# Revising an antibody against a Methanobrevibacter protein

The target is a Methanobrevibacter protein annotated as containing a plant O-methyltransferase dimerisation domain; this sequence may be just one domain of it. The site is a lysine-rich patch of helices and loops.

Target: MDEEKANLIAYVKSGKNRLKVLEIIKKHKKLVFASDIADEVGIRVNHMGTLLRELAEKGLLNNPNPSNKRQKLYQISEKGKEILNYFKE

Starting antibody Fv: VH: QVQLQESGAELMKPGASVKLSCKTSGYDFKIYYMEWLKQRPGHGLEWVGEILPANGDTKYNEKFKGRATFTADTSSNMAYMQLSSLTTEDSAIYYCARIGGGLSLILMYWGQGTSVTVSS VL: DIVMTQSPSSLSVSAGEKVTLSCKSSQSLLDSLIGRNSLAWYQQKPGQAPKLLIYGASTRASGVPDRFTGSGSGTDFTLTISSVQAEDLAVYYCQNYYDDLWTFGAGTKLELK

Binder residues carry HC (heavy chain) or LC (light chain), and all others belong to the target. Numbering is sequential along each chain. Every structure and outcome here is computed, with nothing measured in an assay.

At the start, HC Ile31 and HC Tyr33 form backbone hydrogen bonds with the target's Lys29–Leu31 loop, while HC Glu50, LC Asp31 and LC Arg36 make salt bridges to Lys29, Lys27 and Glu40, respectively. Each step modifies the best design so far, called the baseline.

## 1. HC D57E

With HC D57E, the binder may well bind more avidly, the prediction suggests. The aspartate has no steady target contact, whereas the longer glutamate just reaches Gln75. So light a touch hardly explains the gain. This replacement enters the baseline.

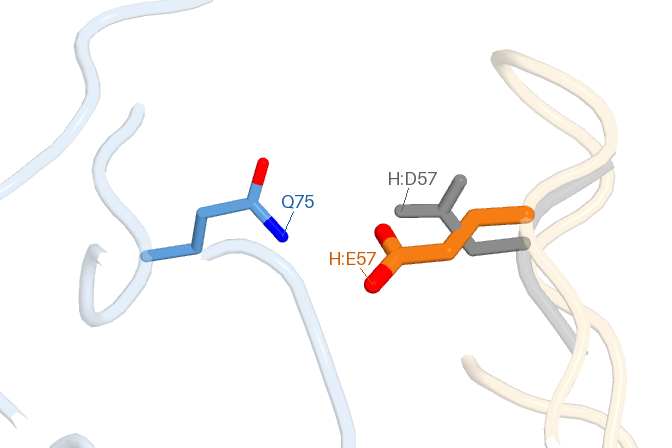
HC D57E near target Gln75, with the old side chain gray, the new one orange and target residues blue. Throughout, dashed lines are the polar contacts of just the one model drawn; some don't hold up in repeat predictions, and the text doesn't count them.

## 2. HC K30E

HC K30E may leave the binder about as potent as the baseline in predicted binding. The lysine makes no lasting contact, while glutamate hydrogen-bonds to Ser67 and forms a salt bridge with Lys69, as HC Asp28 now also does. The charges match well, yet bring no clear benefit, and the baseline stays.

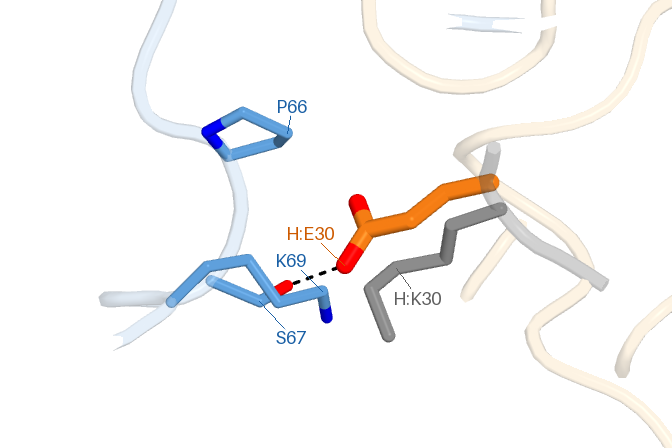
HC K30E with target Pro66, Ser67 and Lys69.

## 3. LC L33Y+R36H+S38D+Y98W

LC L33Y+R36H+S38D+Y98W probably impairs modelled binding. LC Asp38 trades a hydrogen bond to Lys27 for a salt bridge, but LC His36 loses arginine's bridge to Glu40. LC Trp98 lacks the backbone hydrogen bond to Lys27, and LC Tyr33 no longer packs against Lys88. These losses may outweigh the new charge pair, and the set is dropped.

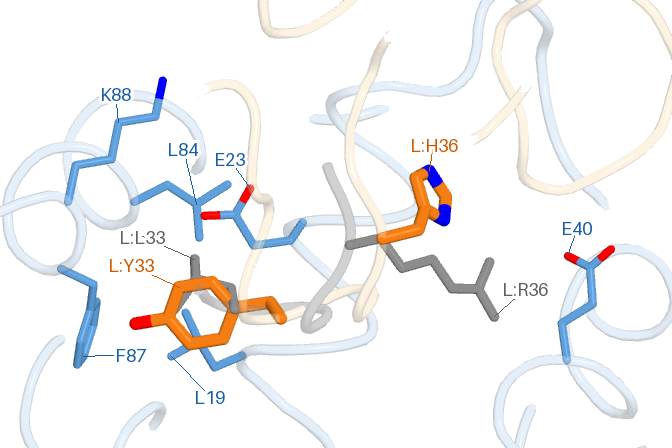
LC L33Y+R36H with target Leu19, Glu23, Glu40 and Lys88.

## 4. HC E57D + LC D100A

Predicted affinity following HC E57D + LC D100A decreases sharply from the baseline. The reversion gives up the touch on Gln75. LC Asp100 grazes Lys26, Lys29 and Lys81, whereas alanine grazes only Lys29. Removing an acid beside three lysines plausibly costs attraction, although its share is not isolated. Neither replacement is kept.

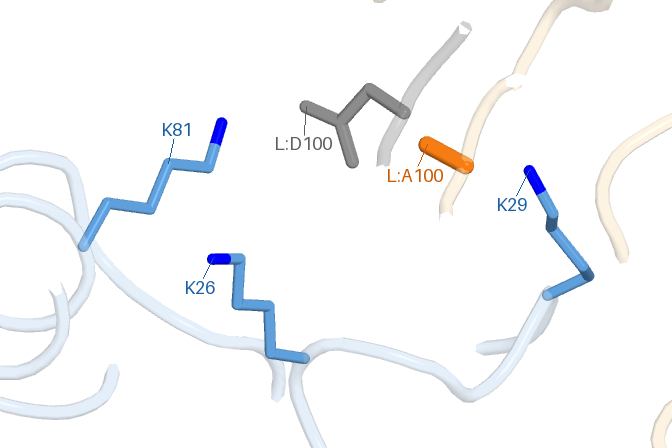
LC D100A with target Lys26, Lys29 and Lys81.

## 5. HC Y33F + LC Y98N

With HC Y33F + LC Y98N, the binder is expected to bind much as before. HC Phe33 retains the backbone bond and packing with Lys29, suggesting that the hydroxyl is dispensable. LC Asn98 loses packing on Lys88 but keeps the backbone bond to Lys27 and adds another hydrogen bond to it. The baseline is unchanged.

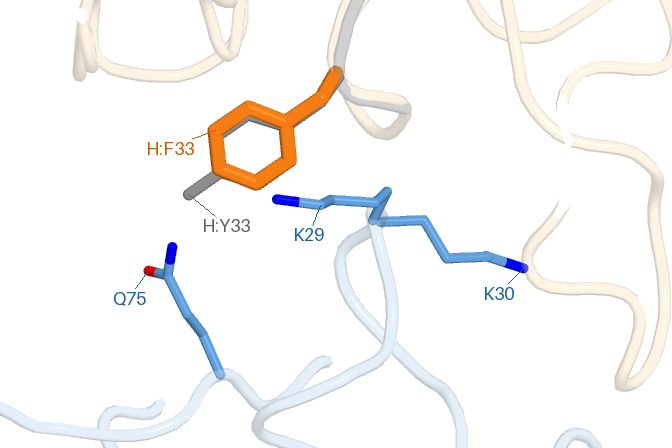
HC Y33F with target Lys29, Lys30 and Gln75.

## 6. HC I106E

HC I106E may render the binder about equally potent in modelled binding. Neither side chain contacts the target steadily. Nearby, HC Gly102 gains a backbone hydrogen bond to His28 while HC Leu105 stops packing there, perhaps an even trade. The baseline stands.

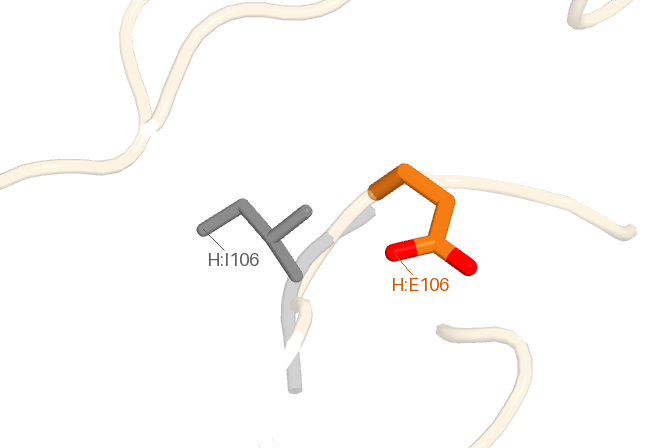
HC I106E, with no target residue close enough to draw.

## 7. HC I31L

HC I31L probably impairs binding severely in the prediction. Isoleucine packs against Leu31 and shares a backbone hydrogen bond with it; with leucine, the complex cannot be placed reliably. The two are isomers, so shape may matter: isoleucine branches at the beta carbon, which favors an extended backbone. Isoleucine stays.

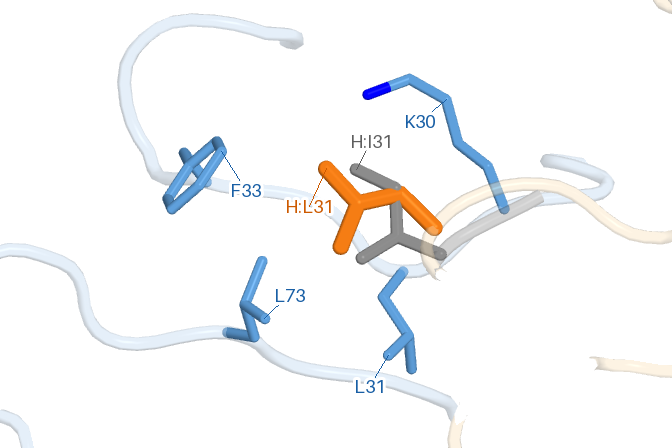
HC I31L with target Lys30, Leu31, Phe33 and Leu73.

## 8. HC I31K+Y32W+L103F+L105I

Computed affinity following HC I31K+Y32W+L103F+L105I falls far below the baseline. HC Lys31 preserves the contacts with Leu31 but brings positive charge near Lys30. HC Trp32, HC Phe103 and HC Ile105 still pack against Lys30, Glu40 and His28, respectively. Repulsion and lost beta branching are plausible causes, though four simultaneous replacements prevent a firm assignment. None is retained.

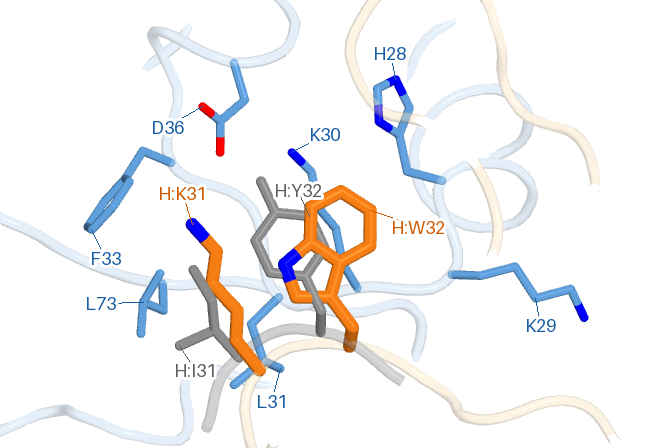
HC I31K+Y32W with target His28, Lys29, Lys30, Leu31, Phe33 and Asp36.

## 9. HC I31V+Y33F+L105D + LC D99T

With HC I31V+Y33F+L105D + LC D99T, predicted binding may well remain about the same. HC Val31, also beta-branched, keeps both contacts with Leu31, and HC Phe33 again holds Lys29. HC Asp105 gives up leucine's packing on His28, while LC position 99 has no steady contact either way. The baseline carries on.

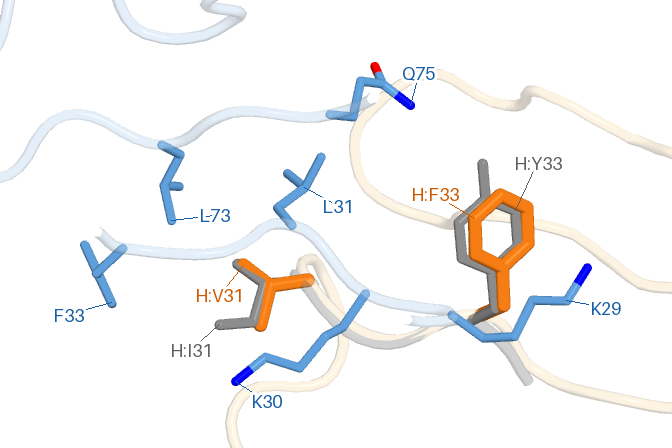
HC I31V+Y33F with target Lys29, Lys30, Leu31 and Phe33.

## 10. HC K30E + LC L101V

HC K30E + LC L101V may render the binder more potent than the baseline in predicted binding. Unlike lysine, HC Glu30 engages Ser67 and Lys69, and here also packs against Pro66. Since HC K30E alone is neutral, LC L101V appears to contribute, perhaps indirectly, as neither leucine nor valine steadily touches the target. Both join the baseline.

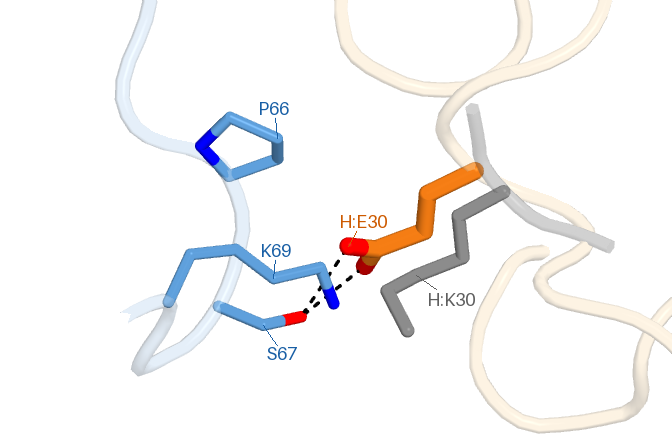
HC K30E with target Pro66, Ser67 and Lys69.

## 11. HC L105N+I106E + LC L33I+W102F

HC L105N+I106E + LC L33I+W102F probably improves computed binding. Where HC Leu105 only brushes Lys27, asparagine hydrogen-bonds to His28 and the backbone of Lys27 and Lys29. Its amide can donate to backbone carbonyls, which leucine cannot do.

LC Phe102 packs against Lys29, which tryptophan only grazes in the baseline. LC Ile33 keeps Glu23 but exchanges Ile24 and Lys27 for Lys20, and HC Glu106 makes no steady contact. The new hydrogen bonds are an attractive explanation, but credit belongs to the set, and all four are carried forward.

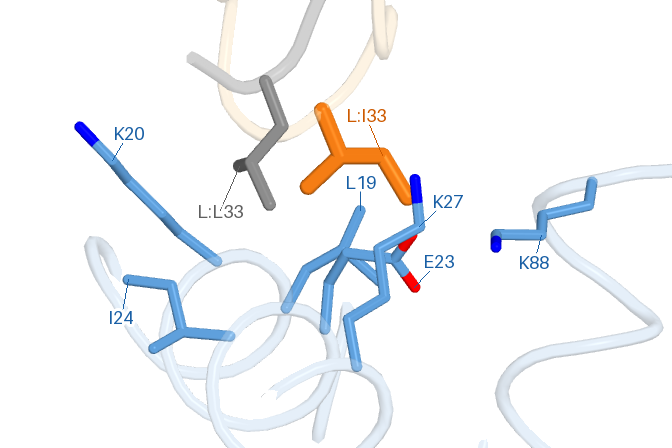
LC L33I with target Lys20, Glu23, Ile24 and Lys27.

## 12. HC M108D + LC F102W

Expected affinity following HC M108D + LC F102W decreases steeply. Both LC rings pack against Lys29, and HC position 108 has no steady target contact before or after. Farther away, HC Asp28 and HC Glu30 lose their bridges to Lys69. The local contacts do not explain this, though a new charge at the base of the third HC binding loop might disturb its shape. The pair is discarded.

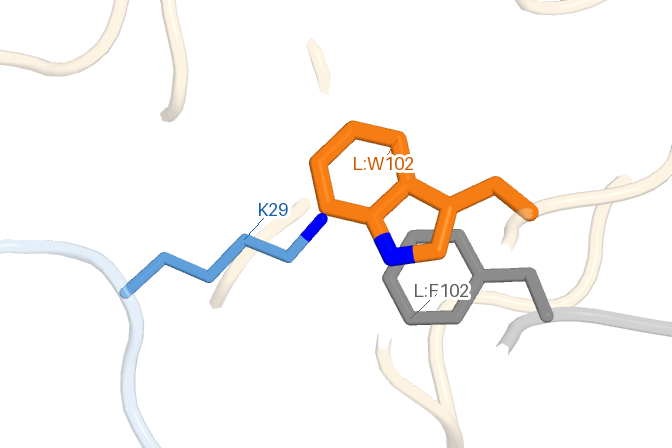
LC F102W with target Lys29.

## 13. HC I99A+G102P + LC D31Y+Y98S

With HC I99A+G102P + LC D31Y+Y98S, the binder is predicted to bind far less avidly, and no reliable arrangement emerges. In the baseline, HC Ile99 packs against Lys29, HC Gly102 makes a backbone bond to His28, and LC Asp31 and LC Tyr98 both hold Lys27. Smaller side chains, a rigid proline and a lost charge could each weaken this grip. The baseline remains.

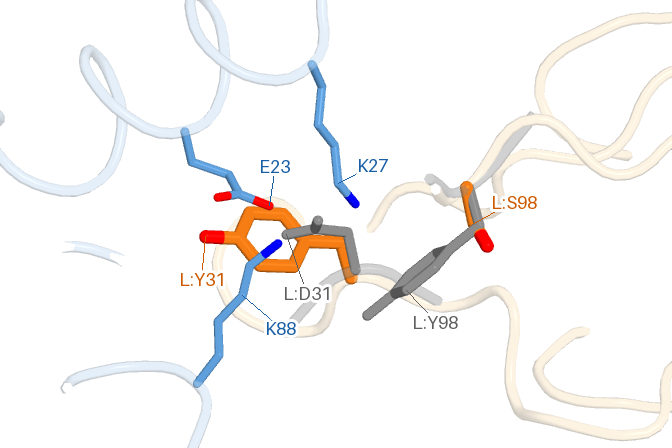
LC D31Y+Y98S laid onto the earlier design's pose, with target Glu23, Lys27 and Lys88.

## 14. HC D28Y+L103F + LC D31H+I33F

HC D28Y+L103F + LC D31H+I33F may render the binder less potent in modelled binding. HC Phe103 adds contacts with Ile24 and His28, and LC Phe33 reaches Leu19. However, HC Tyr28 loses the bridge to Lys69, as does HC Glu30, and LC His31 exchanges the Lys27 bridge for a hydrogen bond and packing. The extra packing seems not to repay the lost charge pairs, so the set is left behind.

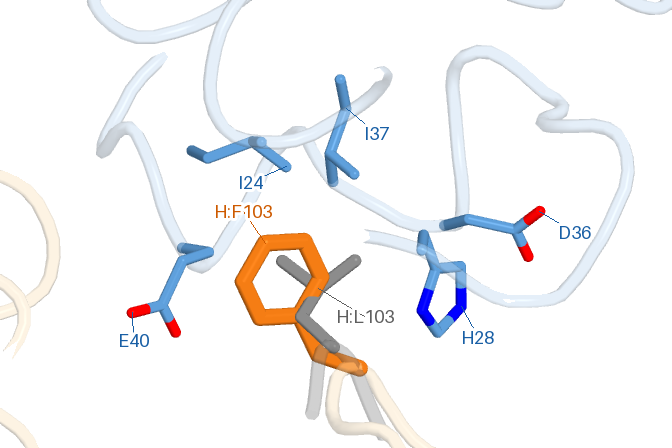
HC L103F with target Ile24, His28, Asp36, Ile37 and Glu40.

## 15. HC I31M

HC I31M probably impairs predicted binding. Methionine keeps the backbone bond to Leu31 and packing on Phe33, but its side chain leaves Leu31 for Leu73. Neighboring HC Glu30 loses its bridge to Lys69. An unbranched chain may seat this loop less well, and isoleucine is retained.

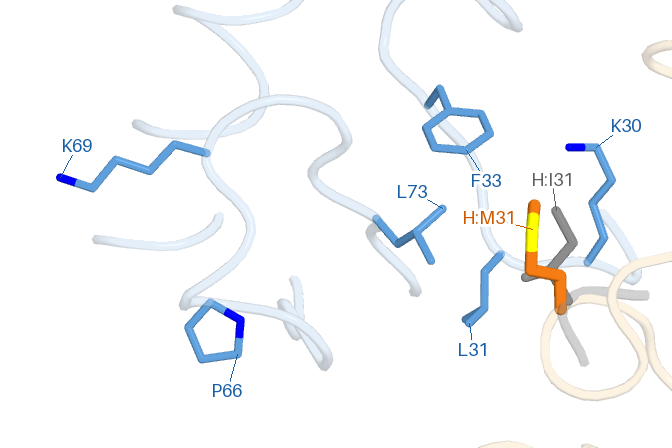
HC I31M with target Leu31, Phe33, Lys69 and Leu73.

## What this target wants

The best design comes from step 11 and carries HC K30E+D57E+L105N+I106E + LC L33I+L101V+W102F. Its interface is modelled with confidence, and its predicted binding is far better than at the start.

Final design: VH: QVQLQESGAELMKPGASVKLSCKTSGYDFEIYYMEWLKQRPGHGLEWVGEILPANGETKYNEKFKGRATFTADTSSNMAYMQLSSLTTEDSAIYYCARIGGGLSNELMYWGQGTSVTVSS VL: DIVMTQSPSSLSVSAGEKVTLSCKSSQSLLDSIIGRNSLAWYQQKPGQAPKLLIYGASTRASGVPDRFTGSGSGTDFTLTISSVQAEDLAVYYCQNYYDDVFTFGAGTKLELK

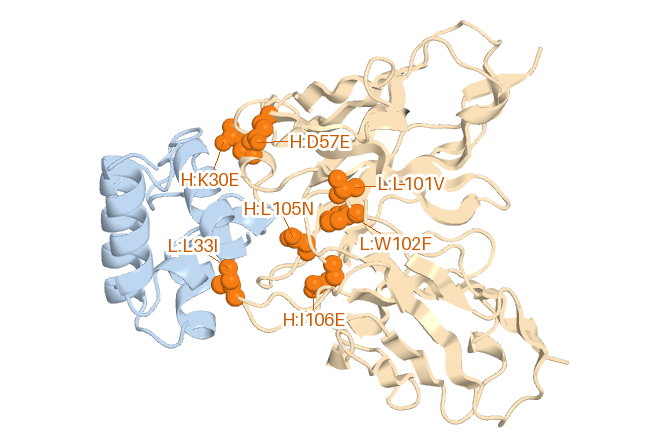
The final complex, with the target pale blue, the binder pale orange and side chains that differ from the start as orange spheres.

The predictions favor a close grip on the target's stretch from Lys27 to Leu31. HC position 31 suits a beta-branched hydrophobic residue, either isoleucine or apparently valine, and HC position 33 accepts tyrosine or phenylalanine. HC Ile99 and LC Phe102 pack against Lys29, while HC Gly102 and HC Asn105 supply hydrogen bonds, although position 105 tolerates other chemistry.

Around that center, the favored design matches charges: HC Asp28 and HC Glu30 face Lys69, HC Glu50 faces Lys29, LC Asp31 faces Lys27, and LC Arg36 faces Glu40. Glutamate is preferred to aspartate at HC position 57, and LC Asp100 seems worth keeping.

The predictions argue against leucine or methionine at HC position 31. From combined replacements, they more tentatively discourage lysine there, aspartate at HC position 108, proline at HC position 102, and trading salt bridges for aromatic bulk.